# Refining an antibody Fv against an OmpR/PhoB-type domain

The starting design is an antibody Fv modelled against a bacterial OmpR/PhoB-type domain-containing protein.

Target sequence, possibly one domain of the protein: MHKNGHSSVLEVADLKMDLENYEVARGDKKIILTPTEFSLLEYLIRNRDHVVTRDSILNRVWSYESDVQTRVVDVYIGYLRKKIDKPFKNKLIHNVRGFGYTIKTT

Starting design: VH: EVQLQQSGAELVKPGASVKLSCTSSGFTSTDSSSQWVKQRPEEGLEWIGRILLKSRDTKYDPKFQGKATITVDTSSNTAYLQLNSLTSEDTALYYCTRVTKENDKKFDYWGQGTLVTVSA VL: DIQMTQSPASLSASVGETVTITCRASGNVYYHLSWFQQKQGKSPQLLVYSALYLADGVPSRFSGSGSGTQYSLKINSLQPEDFGTYYCQHTRSAPATFGGGTKLEIK

The two are predicted to dock like this:
């Protein structure tokens, strides 16, 4: 049975991303993200439980108009973790050594 | 303060080539791109192409392939647009832009435009 | 290639009104969309980048919204200086095409 009314909200555990109102919260705490952090989080959640590579993240999240290196992905993952993981006991974003990143409940 | 100064108006004959320049000042970022945009009289904006300043990678709209060549001289902070085999369809105002990001904010600078008139 | 369909092509409105301009992309642009204002005889100026965020110095009466293939620019409480032509541009991939423009005129 498919649930209606959740097409505009992405979720992983207590993390919710409202794409209609551009709001992010973890539990009761509102999280303010920059444009790049918002796009990065959306991409991770849409691929929840799967590993995405640094190159895949770079190509999705950064535009054609920037001359950026794959290292910038690690920097922005760090920024995102500081806001949605570091203040909380259960970490959602994981580095999969040699492959990339994933967001998951376990 | 970043500013883009474009070269002066051009009056050219059909079949000729022209090379437009766009010099930036006050610029400090190395992670930027230079773009060119065409606007015919009383018409909208057409993206021509862009060059990444660091890698020199270029991209063009297919309809400008062979027509336009974008280059940059980083030592003089000058971008160039060369237009070949000019026709009356190339009569337009040509803008250069420079796009950069600082602290996840986008900054988008436009030159004043260079009018190219192709007439017999 | 991604094509941008901008609507309406022209719009008449009075000072104080709220207007909305829409761009539809033929493919997902993943928030890589900018809005520009061009006043008569002037270069375009950036209003909104990454679909949602105001460029420096842009009044808060402007706002961007949307996702996927559909994006909008909203202008609340129109001011005399807001009349001109507005363009969207996607920057997802080459060619980074513009919408056809919306000419906003005083009624």
């Amino acid at each position: 049975m498919h649930k209606n009314g959740h097409s505009s909200v992405l979720e992983v555990a207590d993390l919710k991303m409202d794409l209609e109102n551009y709001e992010v919260a973890r539990g009761d705490k509102k999280i303010i993200l920059t444009p790049t952090e918002f796009s990065l989080l959306e991409y991770l959640i849409r691929n929840r439980d799967h590993v995405v590579t640094r190159d895949s993240i770079l190509n999705r999240v950064w535009s054609y108009e920037s001359d950026v290196q794959t290292r910038v992905v690690d920097v922005y993952i760090g920024y995102l973790r500081k806001k949605i993981d570091k203040p909380f006991k259960n970490k959602l974003i994981h580095n999969v050594r040699g492959f990339g990143y994933t967001i998951k409940t376990t | 303060e970043v500013q883009l100064q474009q070269s002066g108006a051009e009056l050219v004959k059909p079949g000729a080539s022209v090379k437009l320049s766009c010099t930036s000042s006050g610029f400090t970022s190395t992670d930027s791109s230079s773009q060119w945009v065409k606007q015919r009289p009383e018409e909208g904006l057409e993206w021509i192409g862009r060059i990444l300043l660091k890698s020199r990678d270029t991209k063009y709209d297919p309809k400008f392939q062979g027509k336009a060549t974008i280059t940059v001289d980083t030592s003089s902070n000058t971008a160039y647009l060369q237009l070949n085999s000019l026709t009356s369809e190339d009569t337009a105002l040509y803008y250069c832009t420079r796009v950069t990001k600082e602290n996840d904010k986008k900054f988008d600078y436009w030159g004043q435009g260079t009018l190219v008139t192709v007439s017999a | 290639d991604i094509q941008m369909t901008q609507s309406p092509a022209s719009l008449s409105a009075s000072v104080g009104e709220t207007v909305t301009i829409t761009c539809r992309a033929s493919g997902n642009v993943y928030y890589h969309l900018s809005w520009f204002q061009q006043k008569q005889g002037k270069s375009p100026q950036l209003l909104v980048y990454s679909a949602l965020y105001l460029a420096d110095g842009v009044p808060s009466r402007f706002s961007g919204s949307g996702s996927g293939t559909q994006y909008s620019l909203k202008i609340n409480s129109l001011q005399p200086e807001d009349f001109g032509t507005y363009y969207c541009q996607h920057t997802r991939s080459a060619p980074a095409t513009f919408g056809g423009g919306t000419k906003l005129e005083i009624k």

H: and L: mark the binder's heavy and light chains, each numbered sequentially, and unprefixed residues belong to the target. Both chains surround Tyr64 in a target loop, while CDR-H2 follows that loop to Asp67. CDR-H3 reaches Thr34, Pro35 and Thr36 at the start of a helix, and the light chain also covers Tyr22, Glu42 and Arg60.

All structures and outcomes here are computed predictions, so experiments could disagree.

## Round 1: H:D104S and L:R92L

This pair ranks far worse than the start and is dropped. H:Asp104 in CDR-H3 had hydrogen-bonded to Thr34 and Thr36, while L:Arg92 bonded to the Asn59 backbone. Leucine removes a positive charge near Arg60, but any benefit is hidden. The variant cannot be placed reliably, so its contacts are unknown.

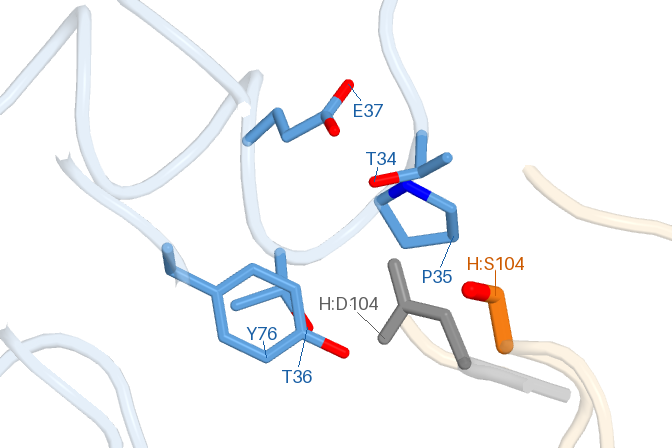
H:D104S overlaid on the earlier pose near Thr34 and Thr36, with the old side chain gray, the new one orange and target residues blue. These views use one predicted model apiece and draw its polar contacts as dashes; a bond that most other predictions lack is treated as absent in the text.

## Round 2: H:S33N, H:K106R and L:L52F

The modelled interface improves, and this becomes the working design. H:Asn33 hydrogen-bonds to the backbone of Glu65, a residue the serine only grazed, and H:Arg106 preserves the Glu65 salt bridge. L:Phe52 in CDR-L2 rests against Tyr22 as leucine did, perhaps with a better fit between rings. Nearby, L:Tyr53 gains a bond to the Leu33 backbone. No substitution can be credited alone.

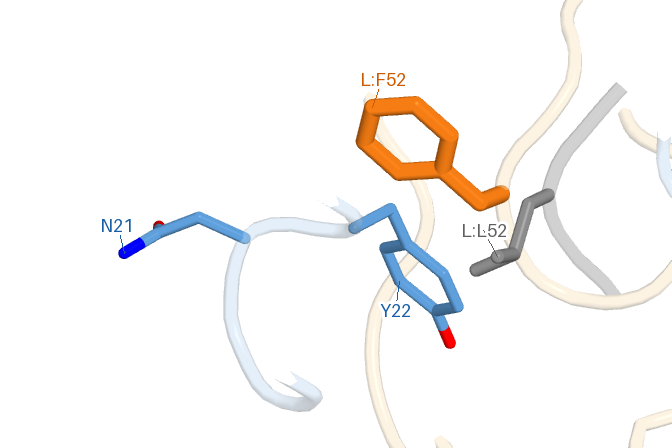
L:L52F beside Asn21 and Tyr22.

## Round 3: H:R50T and H:D104S

The variant scores far below the working design and is discarded. H:Thr50 still touches Tyr64 but lacks arginine's bond to its backbone. H:Ser104 merely leans on Thr34, without aspartate's hydrogen bonds to Thr34 and Thr36. A carboxylate suits the hydroxyls and exposed backbone amides at a helix start, which may explain part of the loss.

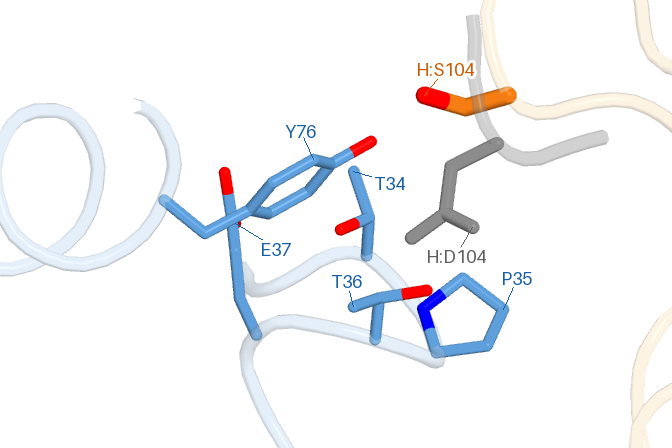
H:D104S beside Thr34, Pro35 and Thr36.

## Round 4: H:D104T and L:F52Y

This is a far poorer predicted binder, and neither substitution stays. Threonine, like serine, lacks the charge of H:Asp104, while L:Tyr52 adds a hydroxyl to the ring that faced Tyr22. With no dependable pose, the aspartate is only a suspect, although every variant replacing it has fared badly.

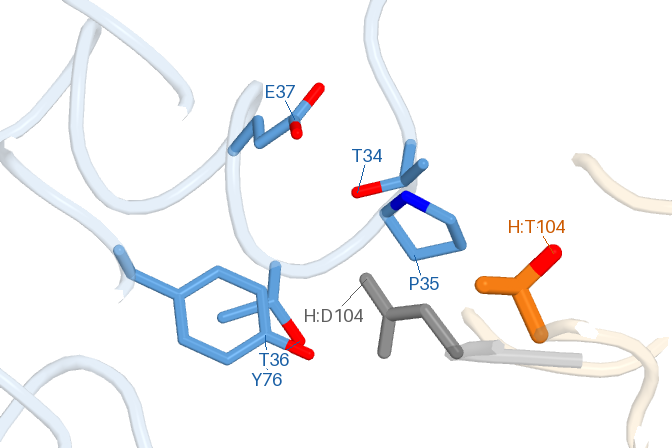
H:D104T superimposed on the earlier pose near Thr34, Pro35 and Thr36.

## Round 5: H:Q35Y, L:F52L and L:S93L

These substitutions are expected to hurt and are left behind. H:Gln35 had hydrogen-bonded to Tyr64, whereas the bulkier tyrosine finds no stable contact. L:Leu52 still meets Tyr22, but neighboring L:Tyr53 loses its bond to Leu33. L:Leu93, like the serine, hardly reaches Tyr64. The lost polar contacts plausibly contribute.

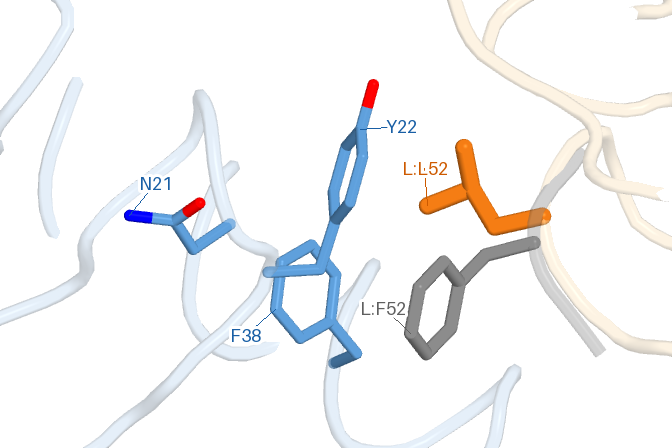
L:F52L near Tyr22 and Phe38.

## Round 6: H:Q35H, L:F52Y and L:Y53M

The combination ranks far worse, leaving the working design unchanged. Methionine lacks the ring and hydroxyl of L:Tyr53, which lay against Pro35 and bonded to the Leu33 backbone. The partners of Tyr64 and Tyr22 change too, and the placement is too uncertain to separate these effects.

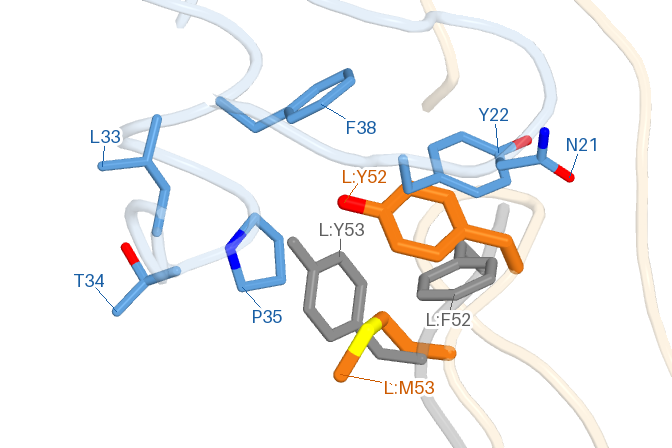
L:Y53M and L:F52Y with Tyr22, Leu33, Pro35 and Phe38.

## Round 7: L:H32I and L:S93M

Predicted binding deteriorates sharply, so the pair is rejected. L:His32 in CDR-L1 had contacted Ser63 and hydrogen-bonded to the Val61 backbone, a bond isoleucine's side chain cannot make. L:Ser93 only skimmed Tyr64, making the histidine the likelier loss, though no trustworthy pose confirms this.

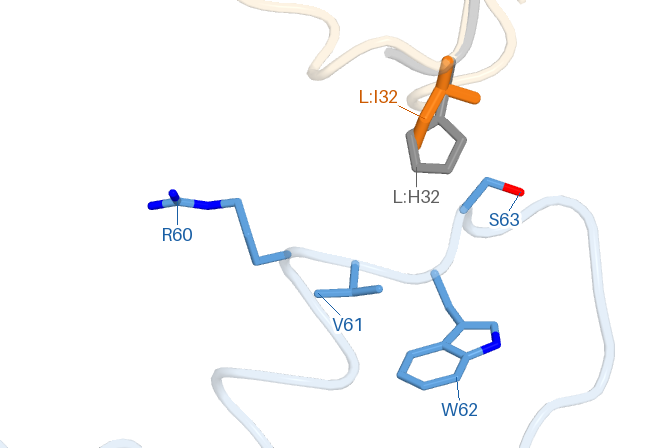
L:H32I alongside Arg60, Val61, Trp62 and Ser63.

## Round 8: H:S55Y and L:Y31M

The result scores far below the working design and is set aside. L:Tyr31 had touched Tyr22 and Phe38 while hydrogen-bonding to Glu42, a dual role methionine cannot fill. H:Ser55, bonded to Asp67, becomes much larger. Either could matter, since the new arrangement is unresolved.

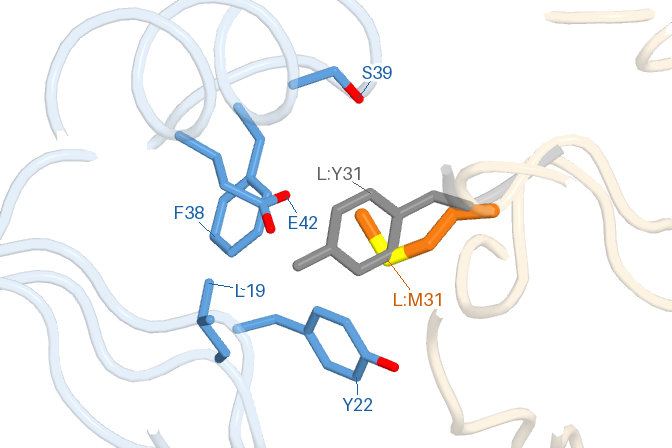
L:Y31M among Tyr22, Phe38 and Glu42.

## Round 9: H:S55G and L:S50T

This pair makes a much poorer predicted binder and is not kept. Glycine removes the hydroxyl beside Asp67 and may loosen CDR-H2. Threonine adds a methyl where L:Ser50 met Pro35, possibly crowding it. Both readings are tentative because the variant has no convincing placement.

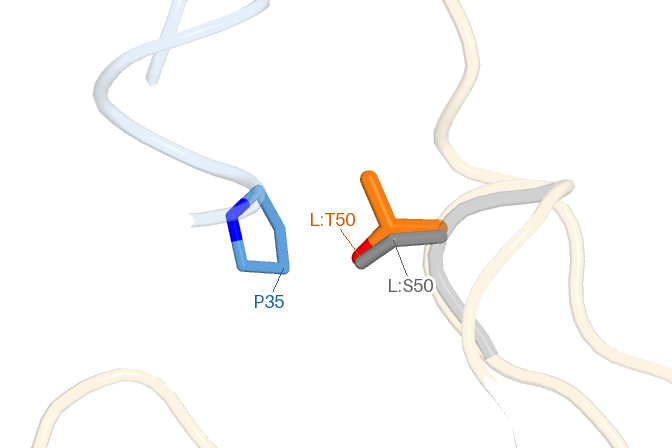
L:S50T next to Pro35.

## Round 10: L:Y53E and L:A96W

Together these are expected to hurt greatly, and both are dropped. Glutamate replaces the ring on Pro35 with a charge, while tryptophan may overfill the space where L:Ala96 met Tyr64. The model gives no reliable geometry to check either idea.

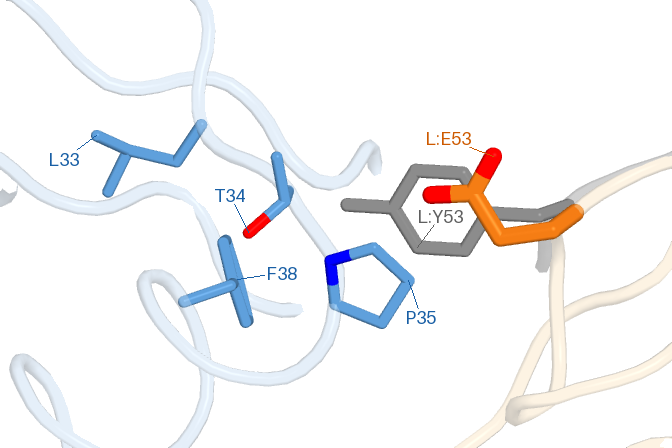
L:Y53E mapped onto the earlier pose near Leu33, Thr34 and Pro35.

## Round 11: H:L52H and L:Y30F

This variant ranks better and becomes the working design. H:His52 keeps leucine's contact with Asp67 but not Glu65, and L:Phe30 lies against Arg60 as tyrosine did, suggesting that hydroxyl is dispensable. L:Ser65 now meets Tyr22, while H:Ser55 loses its backbone bond to Asp67. These shifts do not clearly explain the gain.

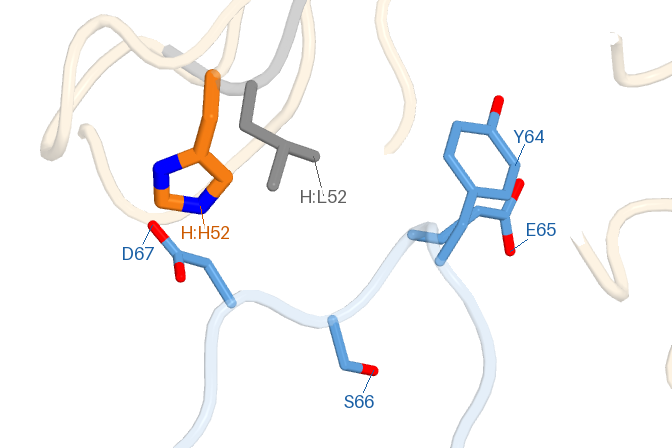
H:L52H beside Glu65, Ser66 and Asp67.

## Round 12: H:V99A, L:F52S and L:Y53N

The trio ranks far worse and is discarded. Smaller polar side chains replace L:Phe52, which covered Tyr22 and Phe38, and L:Tyr53, which covered Thr34 and Pro35. H:Val99 only brushed Glu65, so lost aromatic surface is the likelier cause, although the new pose is uncertain.

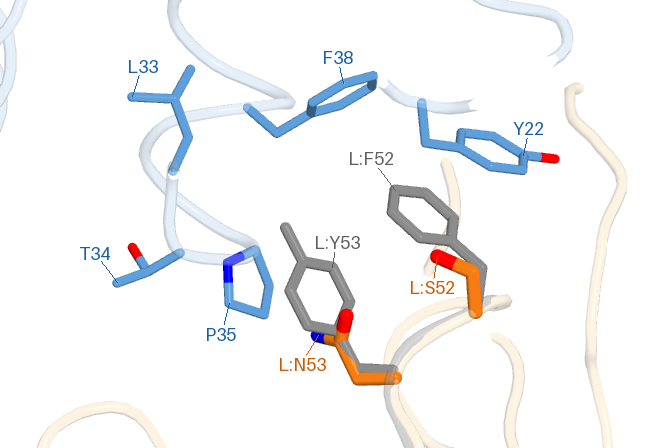
L:Y53N and L:F52S overlaid on the earlier pose near Tyr22, Pro35 and Phe38.

## Round 13: L:Y53V and L:T91N

The variant scores about level with the working design, which stays. L:Val53 retains contact with Pro35 but gives up the bonds to the Leu33 and Thr34 backbone. In CDR-L3, L:Asn91 trades threonine's Tyr64 contact for a hydrogen bond to Glu65. Gain and loss may cancel, so L:Tyr53 is replaceable in at least this setting.

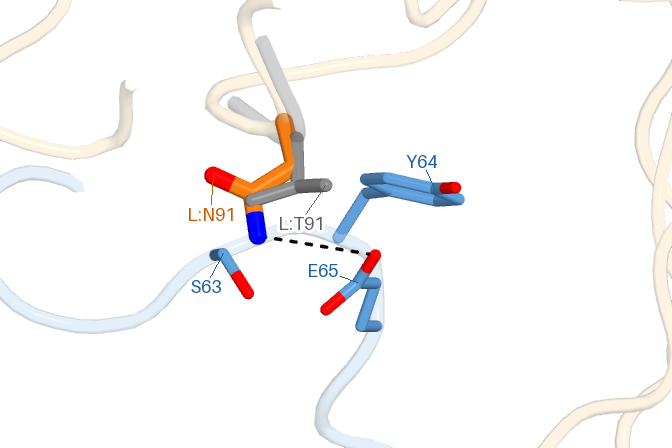
L:T91N with Ser63, Tyr64 and Glu65.

## Round 14: H:K59R and L:F52M

The modelled interface deteriorates, and neither substitution is retained. H:Arg59 remains at the fringe of Tyr64, as lysine was. L:Met52 reaches Tyr22 but no longer Phe38, and L:Tyr53 loses its bond to Thr34. A rigid ring seems to span the target's aromatics better than a flexible chain.

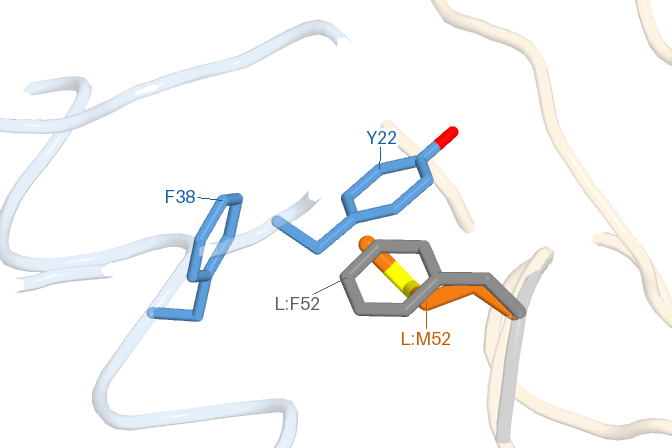
L:F52M near Tyr22 and Phe38.

## Round 15: H:H52L and L:A94L

This is a better predicted binder and takes over as the working design. L:Leu94 in CDR-L3 settles against Tyr64, which alanine scarcely reached, plausibly burying more of the ring. The restored H:Leu52 contacts Ser66 in place of histidine's Asp67. That reversion suggests histidine is unnecessary, though neither substitution is tested alone.

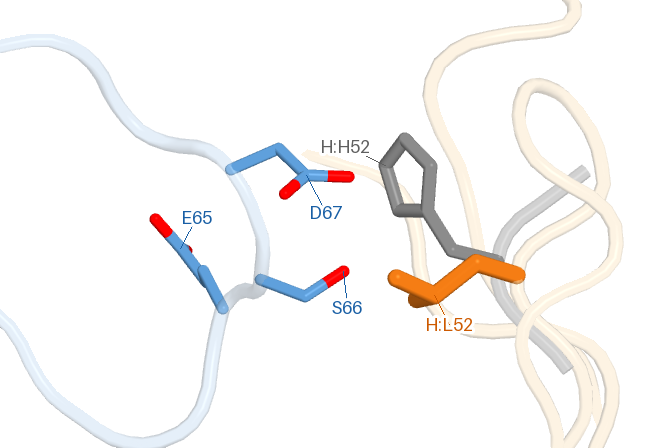
H:H52L alongside Glu65, Ser66 and Asp67.

## Round 16: L:Y53R and L:L94I

The pair scores far below the working design and is rejected. L:Ile94 still contacts Tyr64. L:Arg53 stays on Pro35 but loses tyrosine's bonds to Leu33 and Thr34, and H:Asp104 loses contact with Pro35 and Tyr76. Valine also lacked those bonds without an overall penalty, so arginine's charge or length, or isoleucine's branching, may contribute.

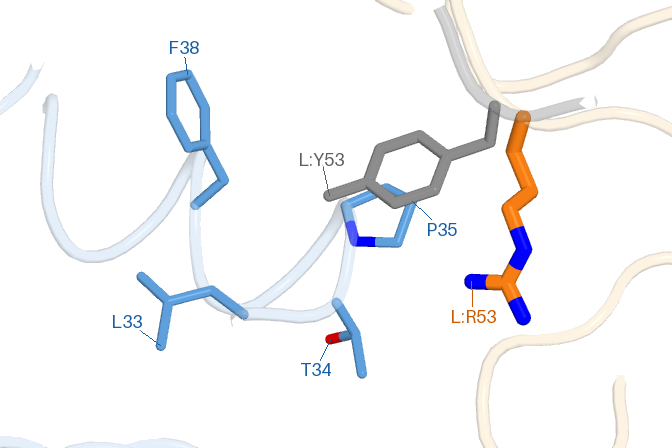
L:Y53R near Leu33, Thr34 and Pro35.

## The resulting design

The best design comes from round 15. It ranks far better than the start, has a confidently predicted interface, and carries H:S33N, H:K106R, L:Y30F, L:L52F and L:A94L.

Final sequence: VH: EVQLQQSGAELVKPGASVKLSCTSSGFTSTDSNSQWVKQRPEEGLEWIGRILLKSRDTKYDPKFQGKATITVDTSSNTAYLQLNSLTSEDTALYYCTRVTKENDKRFDYWGQGTLVTVSA VL: DIQMTQSPASLSASVGETVTITCRASGNVFYHLSWFQQKQGKSPQLLVYSAFYLADGVPSRFSGSGSGTQYSLKINSLQPEDFGTYYCQHTRSLPATFGGGTKLEIK

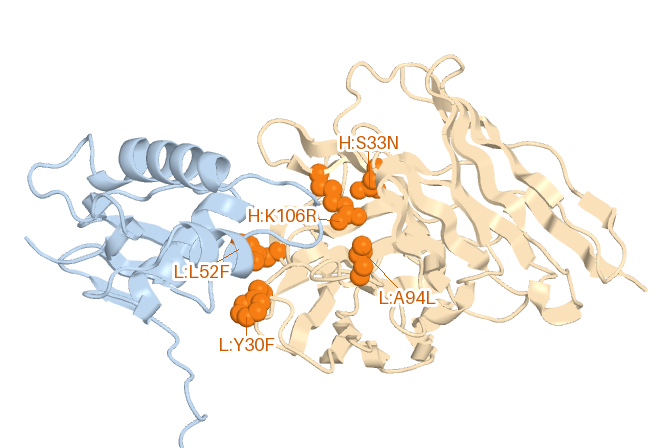
The final complex, with the target pale blue, the binder pale orange and side chains that differ from the start as orange spheres.

## What this target wants from a binder

Because substitutions always come in groups here, preferences at individual positions are inferences. At the helix start, the predictions favor the carboxylate of H:Asp104 against Thr34 and Thr36. Beside it they favor an uncharged side chain covering Pro35, with L:Tyr53 also bonding to the target backbone.

The target's aromatics appear to suit hydrophobic partners: L:Phe52 across Tyr22 and Phe38, and L:Leu94 against Tyr64. Rings that can hydrogen-bond seem worth keeping at L:Tyr31, for Glu42, and L:His32, for the Val61 backbone.

The predictions argue against swapping H:Asp104 for serine or threonine, replacing L:Phe52, or putting either charge in place of L:Tyr53. With weaker evidence, they also discourage altering H:Gln35 or H:Ser55 and adding bulk at L:Ser50 or L:Ala96.